Researcher: The target is a DUF3006 domain-containing protein from Halobacteria, possibly just one domain of it: MSDGTYTATVDRIEEGIAVCLLESEGEVIDERRLDAGELPDDCGEGTVLEIELRNDEVVALTPDRGESERRRERAQSRFDRLSRRPDEER

The starting binder is a nanobody: QVQLVESGGALVQPGGSLRLSCAASGFTLSYRTTRWYRQAPGKEREWVAGMRGIGRKISYEDSVKGRFTISRDDARNTVYLQMNSLKPEDTAVYYCNVFYNGQYWGQGTQVTVSS

Predicted structure:
């Protein structure tokens, strides 16, 4: 991968491994497997990070809390309570 | 080929000190998380100390805080564990662990604390 900063999503965390999907122009273009302990605080599955690569290595991780929240809001909007799901909040 | 080789284990008296080394070859430590674990006879392997690769945040298991210090020398591609005020309950085989697209372990070095 070229050196640079990429938007990435934490796709899943399994057995201490965080699988991060690197995105460019709305497409997943690569993935990185990181020690889950490297994730910034509050960055679990489904959150968005900015990942810096240098010589094909991850050298920095920065939370993108704004984009994480925007994606969460879009998902919540799809399940708008206008469709009435009585037990959703339990 | 990725290899981790621990050294520095010895027999020491209670209250003594040792420095363990973990030399990495086949890759550079760079921005990789490194950890020390130990395993006493008949017990499960337990985490002792770790250093994050990114940002170098260090953490310790409660029973070794203030006594053990993890450090790293990138020029020598080596991780260290300085162990002070050693106690008999620190007796174990000590293992180095590195994450590099998966977990890698050394073969271990024996530390024995006995009078």
């Amino acid at each position: 991968m070229s050196d640079g900063t990429y938007t990435a999503t934490v796709d899943r965390i399994e057995e201490g491994i965080a699988v991060c999907l690197l995105e460019s122009e709305g497409e997943v273009i690569d993935e990185r497997r990181l020690d889950a302990g490297e994730l910034p605080d509050d960055c679990g599955e489904g959150t968005v990070l900015e990942i810096e690569l240098r010589n094909d290595e991850v050298v920095a991780l920065t939370p993108d809390r704004g984009e994480s929240e925007r994606r969460r809001e879009r998902a919540q909007s799809r399940f708008d309570r206008l469709s009435r799901r009585p037990d959703e909040e339990r | 080929q990725v290899q981790l080789v621990e050294s520095g284990g010895a027999l020491v008296q209670p209250g003594g000190s040792l420095r363990l080394s973990c030399a990495a070859s086949g890759f550079t430590l760079s921005y990789r998380t490194t950890r020390w674990y130990r395993q006493a006879p008949g017990k499960e392997r337990e985490w002792v100390a770790g250093m994050r690769g990114i940002g170098r945040k260090i953490s310790y298991e409660d029973s070794v805080k203030g006594r053990f210090t993890i450090s790293r020398d990138d020029a020598r591609n080596t991780v260290y564990l300085q162990m002070n005020s050693l106690k008999p309950e620190d007796t174990a085989v000590y293992y180095c662990n590195v994450f590099y697209n998966g977990q890698y372990w050394g073969q271990g070095t024996q530390v024995t604390v006995s009078s």

How does it sit on the target?

Modeller: The predictions give it no reliable placement. All structures and outcomes here are computed, not measured. Residues are numbered sequentially along each chain, without an antibody numbering scheme.

Researcher: The first trial is R32K, in the binder's CDR1 loop. What happens?

Modeller: It brings a large predicted gain and becomes the current lead. The nanobody now has a defined pose, with Lys32 forming a salt bridge to the target's Glu57. Arginine is positive too, so lysine's shorter reach or smaller tip may be what suits this spot.

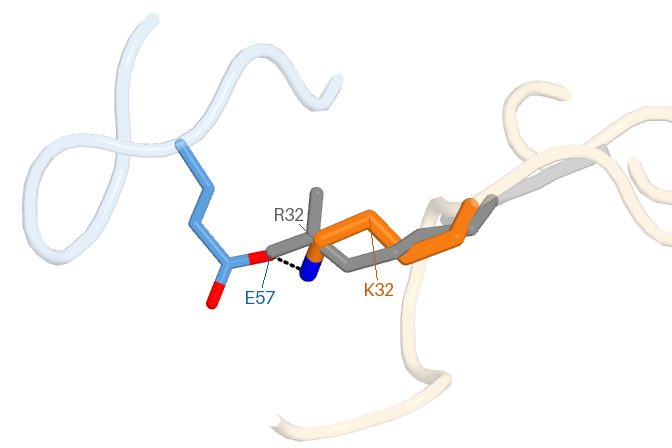
R32K beside the target's Glu57, with the old side chain gray, the new one orange and target residues blue. Only one of the repeated predictions is pictured each time, with dashes for its possible hydrogen bonds; only those that persist from model to model count as bonds in the text.

Researcher: What about T33N, next door?

Modeller: Computed binding goes down sharply. Thr33 rests against the target's Asp35 and hydrogen-bonds to its Glu38, whereas asparagine leaves no dependable pose. Both are polar, so threonine's compact, branched shape probably matters.

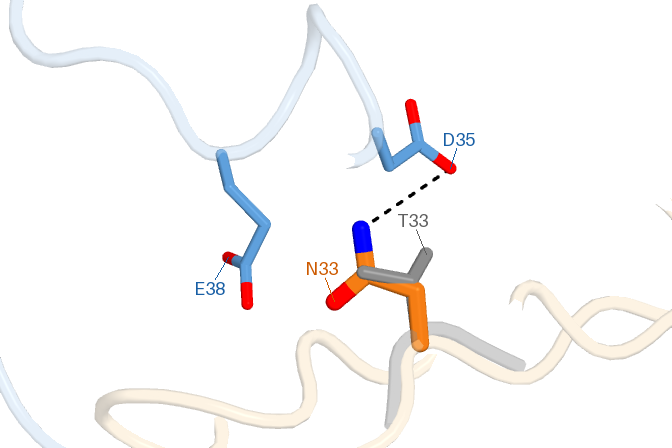
T33N with the target's Asp35 and Glu38.

Researcher: And Y31M+T33H, both in CDR1?

Modeller: That is a far poorer predicted binder. It replaces Tyr31, which lies against the target's Val59, and puts a bulky ring where Thr33 meets Asp35 and Glu38. The pose becomes uncertain, and the two effects can't be separated.

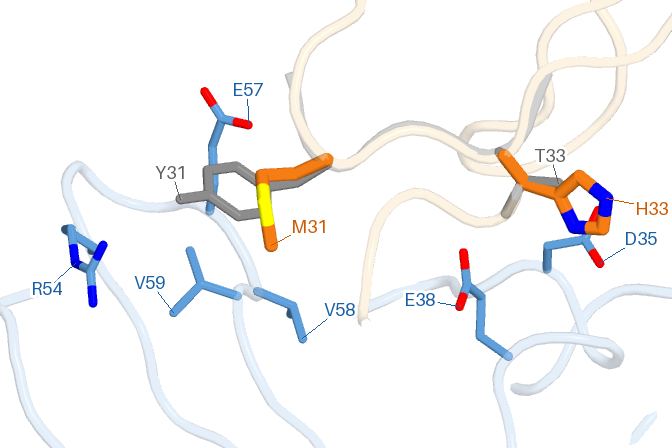
Y31M+T33H laid onto the earlier design's pose, with target residues including Asp35, Glu38 and Val59.

Researcher: How does R52I, in CDR2, fare?

Modeller: It is far inferior by the score. Arg52 hydrogen-bonds to the backbone of the target's Gly37 and leans on Glu38, both in a helix. Isoleucine gives no settled pose, plausibly because a branched hydrocarbon offers nothing to this polar, acidic patch.

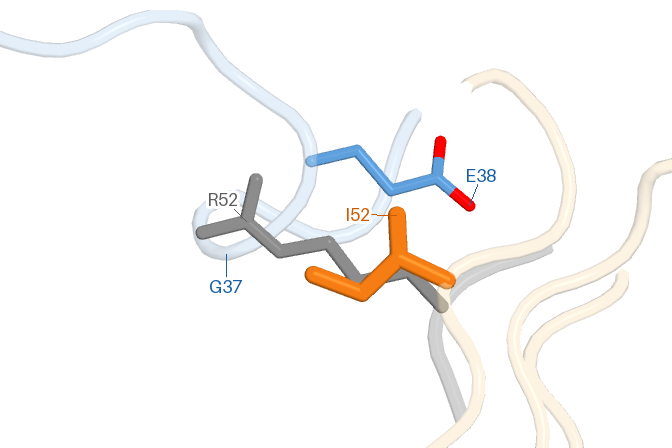
R52I with the target's Gly37 and Glu38.

Researcher: What does T33Q+I54V do?

Modeller: It causes a large predicted loss, with no trustworthy pose. In CDR2, Ile54 makes a backbone hydrogen bond to the target's Glu38 and nestles against that residue and the strand from Val58 to Leu61. Valine may fill that space less well, but the longer glutamine replacing Thr33 could equally be responsible.

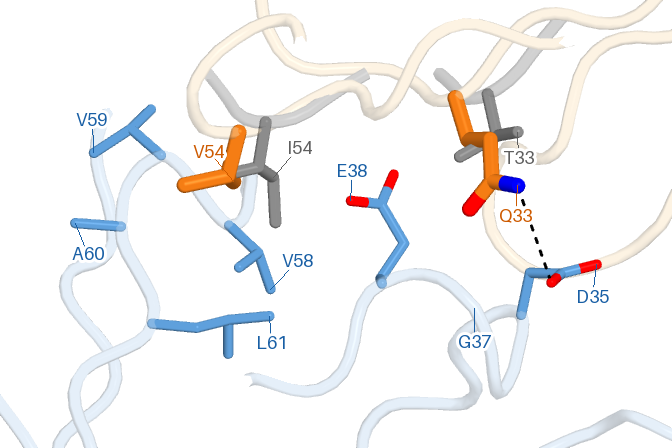
T33Q+I54V with the target's Asp35, Gly37, Glu38 and Val58 to Leu61.

Researcher: Take Y31T on its own.

Modeller: Computed binding falls steeply, and the nanobody has no clear placement. Threonine keeps a hydroxyl, but presumably cannot cover the target's Val59 as tyrosine's broad ring does.

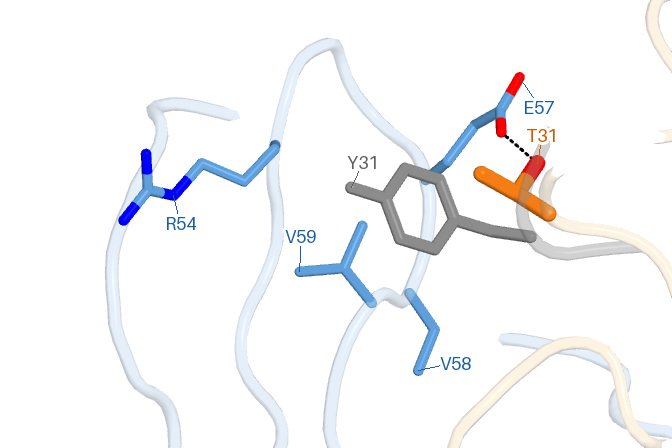
Y31T with the target's Arg54, Glu57, Val58 and Val59.

Researcher: And I54D?

Modeller: The result is a much poorer predicted binder, without a defined pose. Aspartate would put a negative charge against the target's largely hydrophobic Val58 to Leu61 stretch and beside its acidic Glu38. Both are likely to be costly where isoleucine fits.

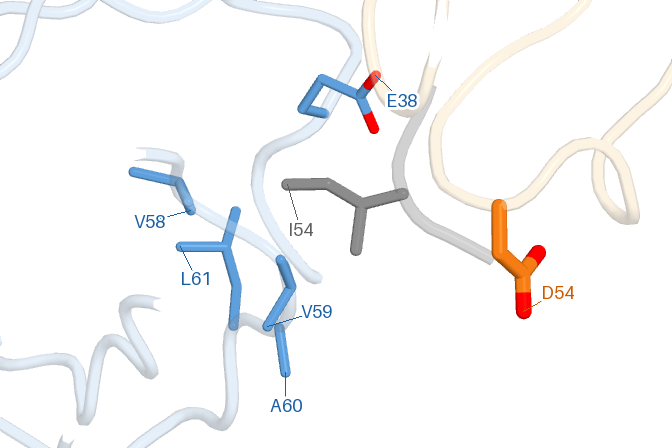
I54D laid onto the earlier design's pose, with the target's Glu38 and Val58 to Leu61.

Researcher: What comes of G55N, also in CDR2?

Modeller: Computed binding goes up, so the current lead is now R32K+G55N. Gly55 has no lasting contact with the target. Asn55 hydrogen-bonds to the backbone of the target's Gly37, and its own backbone bonds to Glu38. The binder's Arg52 also settles against Gly37. A small amide seems well suited to the exposed backbone of this helix.

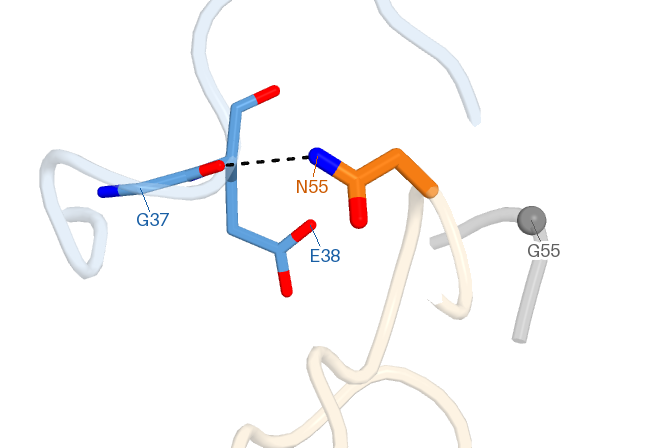
G55N with the target's Gly37 and Glu38.

Researcher: How does Y31R compare with that?

Modeller: It is inferior by the score. Arg31 still touches the target's Val59 and adds a salt bridge to Glu57, but it sits close to the target's positive Arg54. The binder's Ile54 also loses contact with Ala60. Repulsion and weaker packing may outweigh the new bridge.

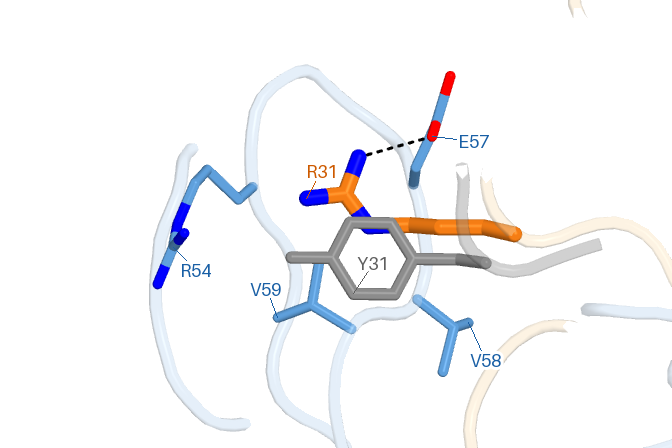
Y31R with the target's Arg54, Glu57, Val58 and Val59.

Researcher: What about N101Q, in CDR3?

Modeller: Computed binding is essentially unchanged, and the current lead stays. Asn101 only grazes the target's Arg33, and Gln101 makes no regular contact, while the binder's Arg52 picks up packing against Asp35. Position 101 appears peripheral.

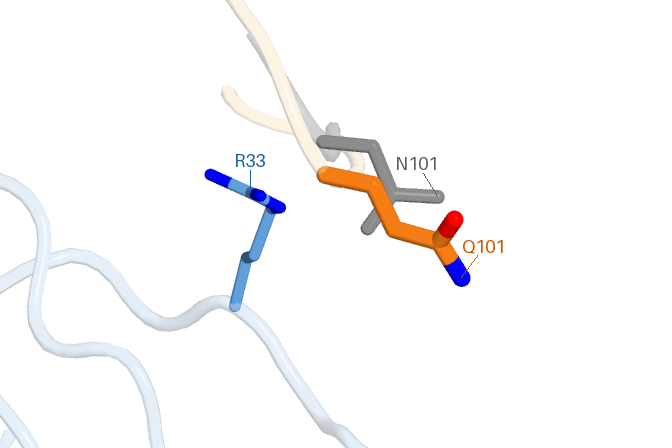
N101Q with the target's Arg33.

Researcher: And the CDR3 pair F99L+N101Q?

Modeller: That gives a predicted loss. Phe99 spreads across the target's Ile17, Arg33, Leu34 and Asp35, while Leu99 merely brushes Ile17 and Asp35. The binder's Thr33 and Arg52 gain contacts with Asp35, and Asn55 with Glu38, without making up the difference. Since N101Q alone is about neutral, the loss points to F99L, probably because leucine lacks the wide, flat face to cover these strands.

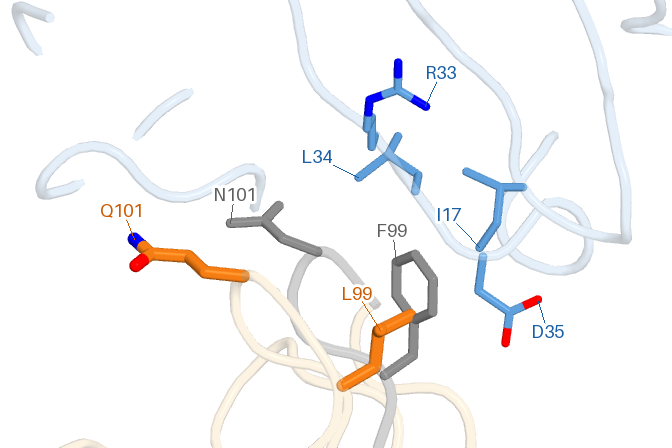
F99L+N101Q with the target's Ile17, Arg33, Leu34 and Asp35.

Researcher: What happens with T28A+R52H, in CDR1 and CDR2?

Modeller: This is a better predicted binder, and both mutations join the current lead. Thr28 only skims the target's Glu57, and Ala28 has no consistent contact. His52 stays against the target's Gly37 and Glu38 but lacks the salt bridge that Arg52 makes to Asp35 in the R32K+G55N design. The contacts don't explain the gain, and neither mutation can be credited alone.

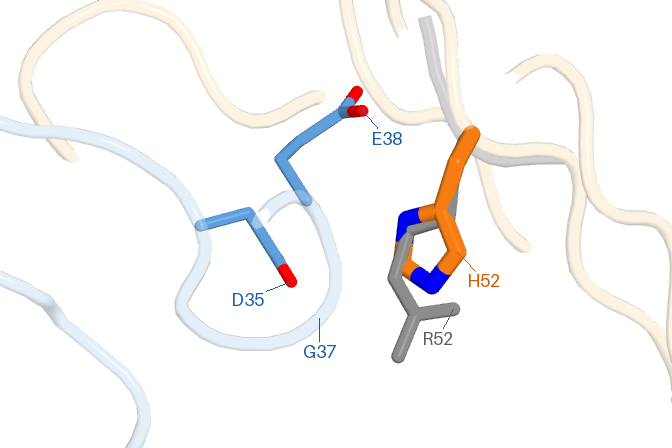
R52H with the target's Asp35, Gly37 and Glu38.

Researcher: How does Y31K do?

Modeller: Computed binding goes down. Lys31 lies against the target's Val59 just as Tyr31 does, so the contacts show no clear cause. Taken with the threonine and arginine results, it suggests that a broad ring suits this spot better than a small or flexible, charged side chain.

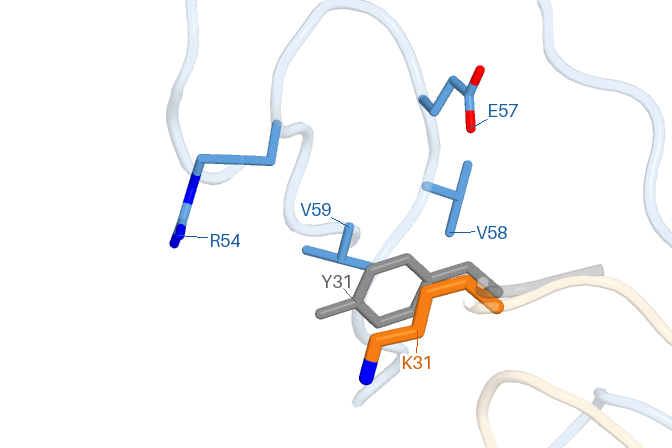
Y31K with the target's Arg54, Glu57, Val58 and Val59.

Researcher: And G53A, in CDR2?

Modeller: There is a predicted loss, though both residues make the same backbone hydrogen bond to the target's Glu38. The contacts leave this unexplained. The loop may need a backbone shape that glycine adopts more easily.

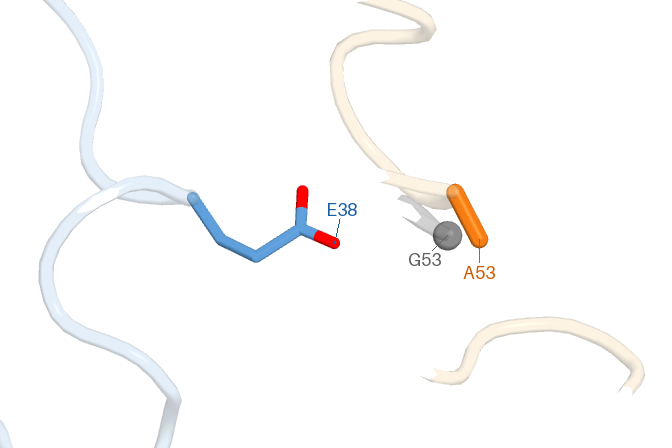
G53A with the target's Glu38.

Researcher: What about Y31F+R35G?

Modeller: The pair is far inferior by the score. Phe31 keeps the contact with the target's Val59, but glycine removes the salt bridge from the binder's Arg35, in CDR1, to the target's Asp35. That bridge is the likelier cause, although without either mutation alone, a role for tyrosine's hydroxyl remains possible.

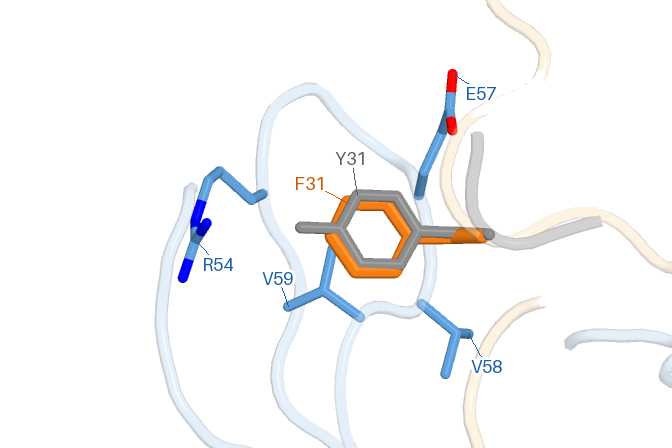
Y31F with the target's Arg54, Glu57, Val58 and Val59.

Researcher: And Y31V+I54T?

Modeller: Computed binding drops a long way, and no firm pose remains. Valine removes the ring lying on the target's Val59, while threonine puts a smaller, polar group where Ile54 meets the target's Glu38, Val58 and Ala60. Either could contribute, as other substitutions at each position also lose the pose.

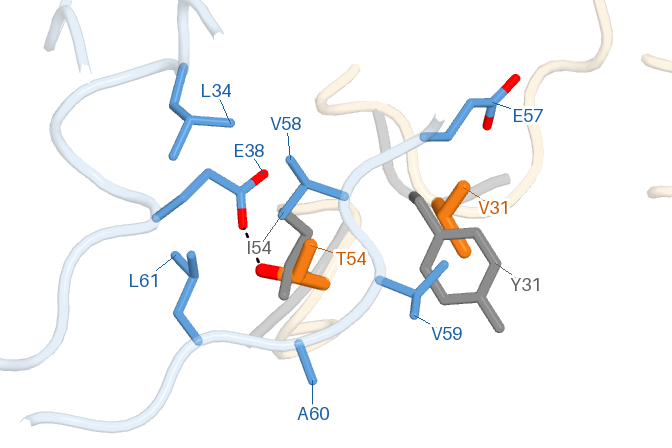
Y31V+I54T with target residues including Glu38 and Val58 to Leu61.

Researcher: Which design comes out best overall?

Modeller: The one carrying T28A+R32K+R52H+G55N: QVQLVESGGALVQPGGSLRLSCAASGFALSYKTTRWYRQAPGKEREWVAGMHGINRKISYEDSVKGRFTISRDDARNTVYLQMNSLKPEDTAVYYCNVFYNGQYWGQGTQVTVSS

It is a far better predicted binder than the start, with moderate confidence in its modelled interface.

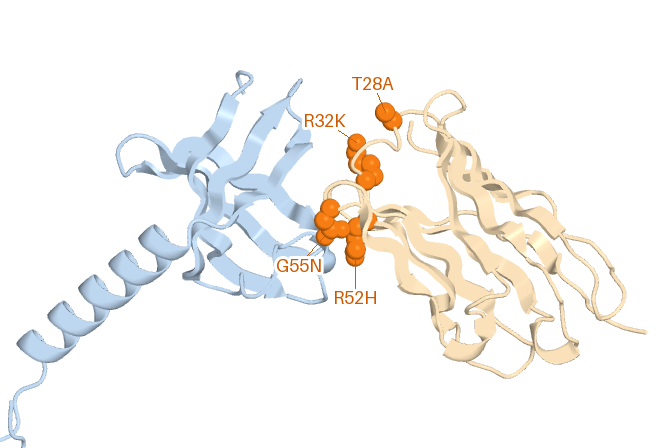
The whole final complex, with the target pale blue, the binder pale orange and side chains that differ from the start as orange spheres.

Researcher: So what does this target want from a binder?

Modeller: The predictions favor positive side chains facing its acidic residues: the binder's Lys32 with Glu57, Arg35 with Asp35, and Lys57 with Asp41, though Lys57 is never varied. Around the target's Gly37 and Glu38, they favor hydrogen bonds and a close fit, supplied by compact Thr33, the Gly53 backbone and the Asn55 amide. Position 52 accommodates arginine or histidine, the latter seen only alongside Ala28.

On the target's strands, they favor substantial hydrophobic surfaces: the binder's Tyr31 on Val59, Ile54 against Val58 and Ala60, and Phe99 across Ile17 and Arg33 to Asp35.

They disfavor shrinking those side chains, putting positive charge at binder position 31 or negative charge at 54, placing isoleucine at 52, enlarging Thr33 or Gly53, and probably removing Arg35. An added salt bridge is no guarantee of a predicted gain, especially when it sits near a like charge and replaces a well-placed ring.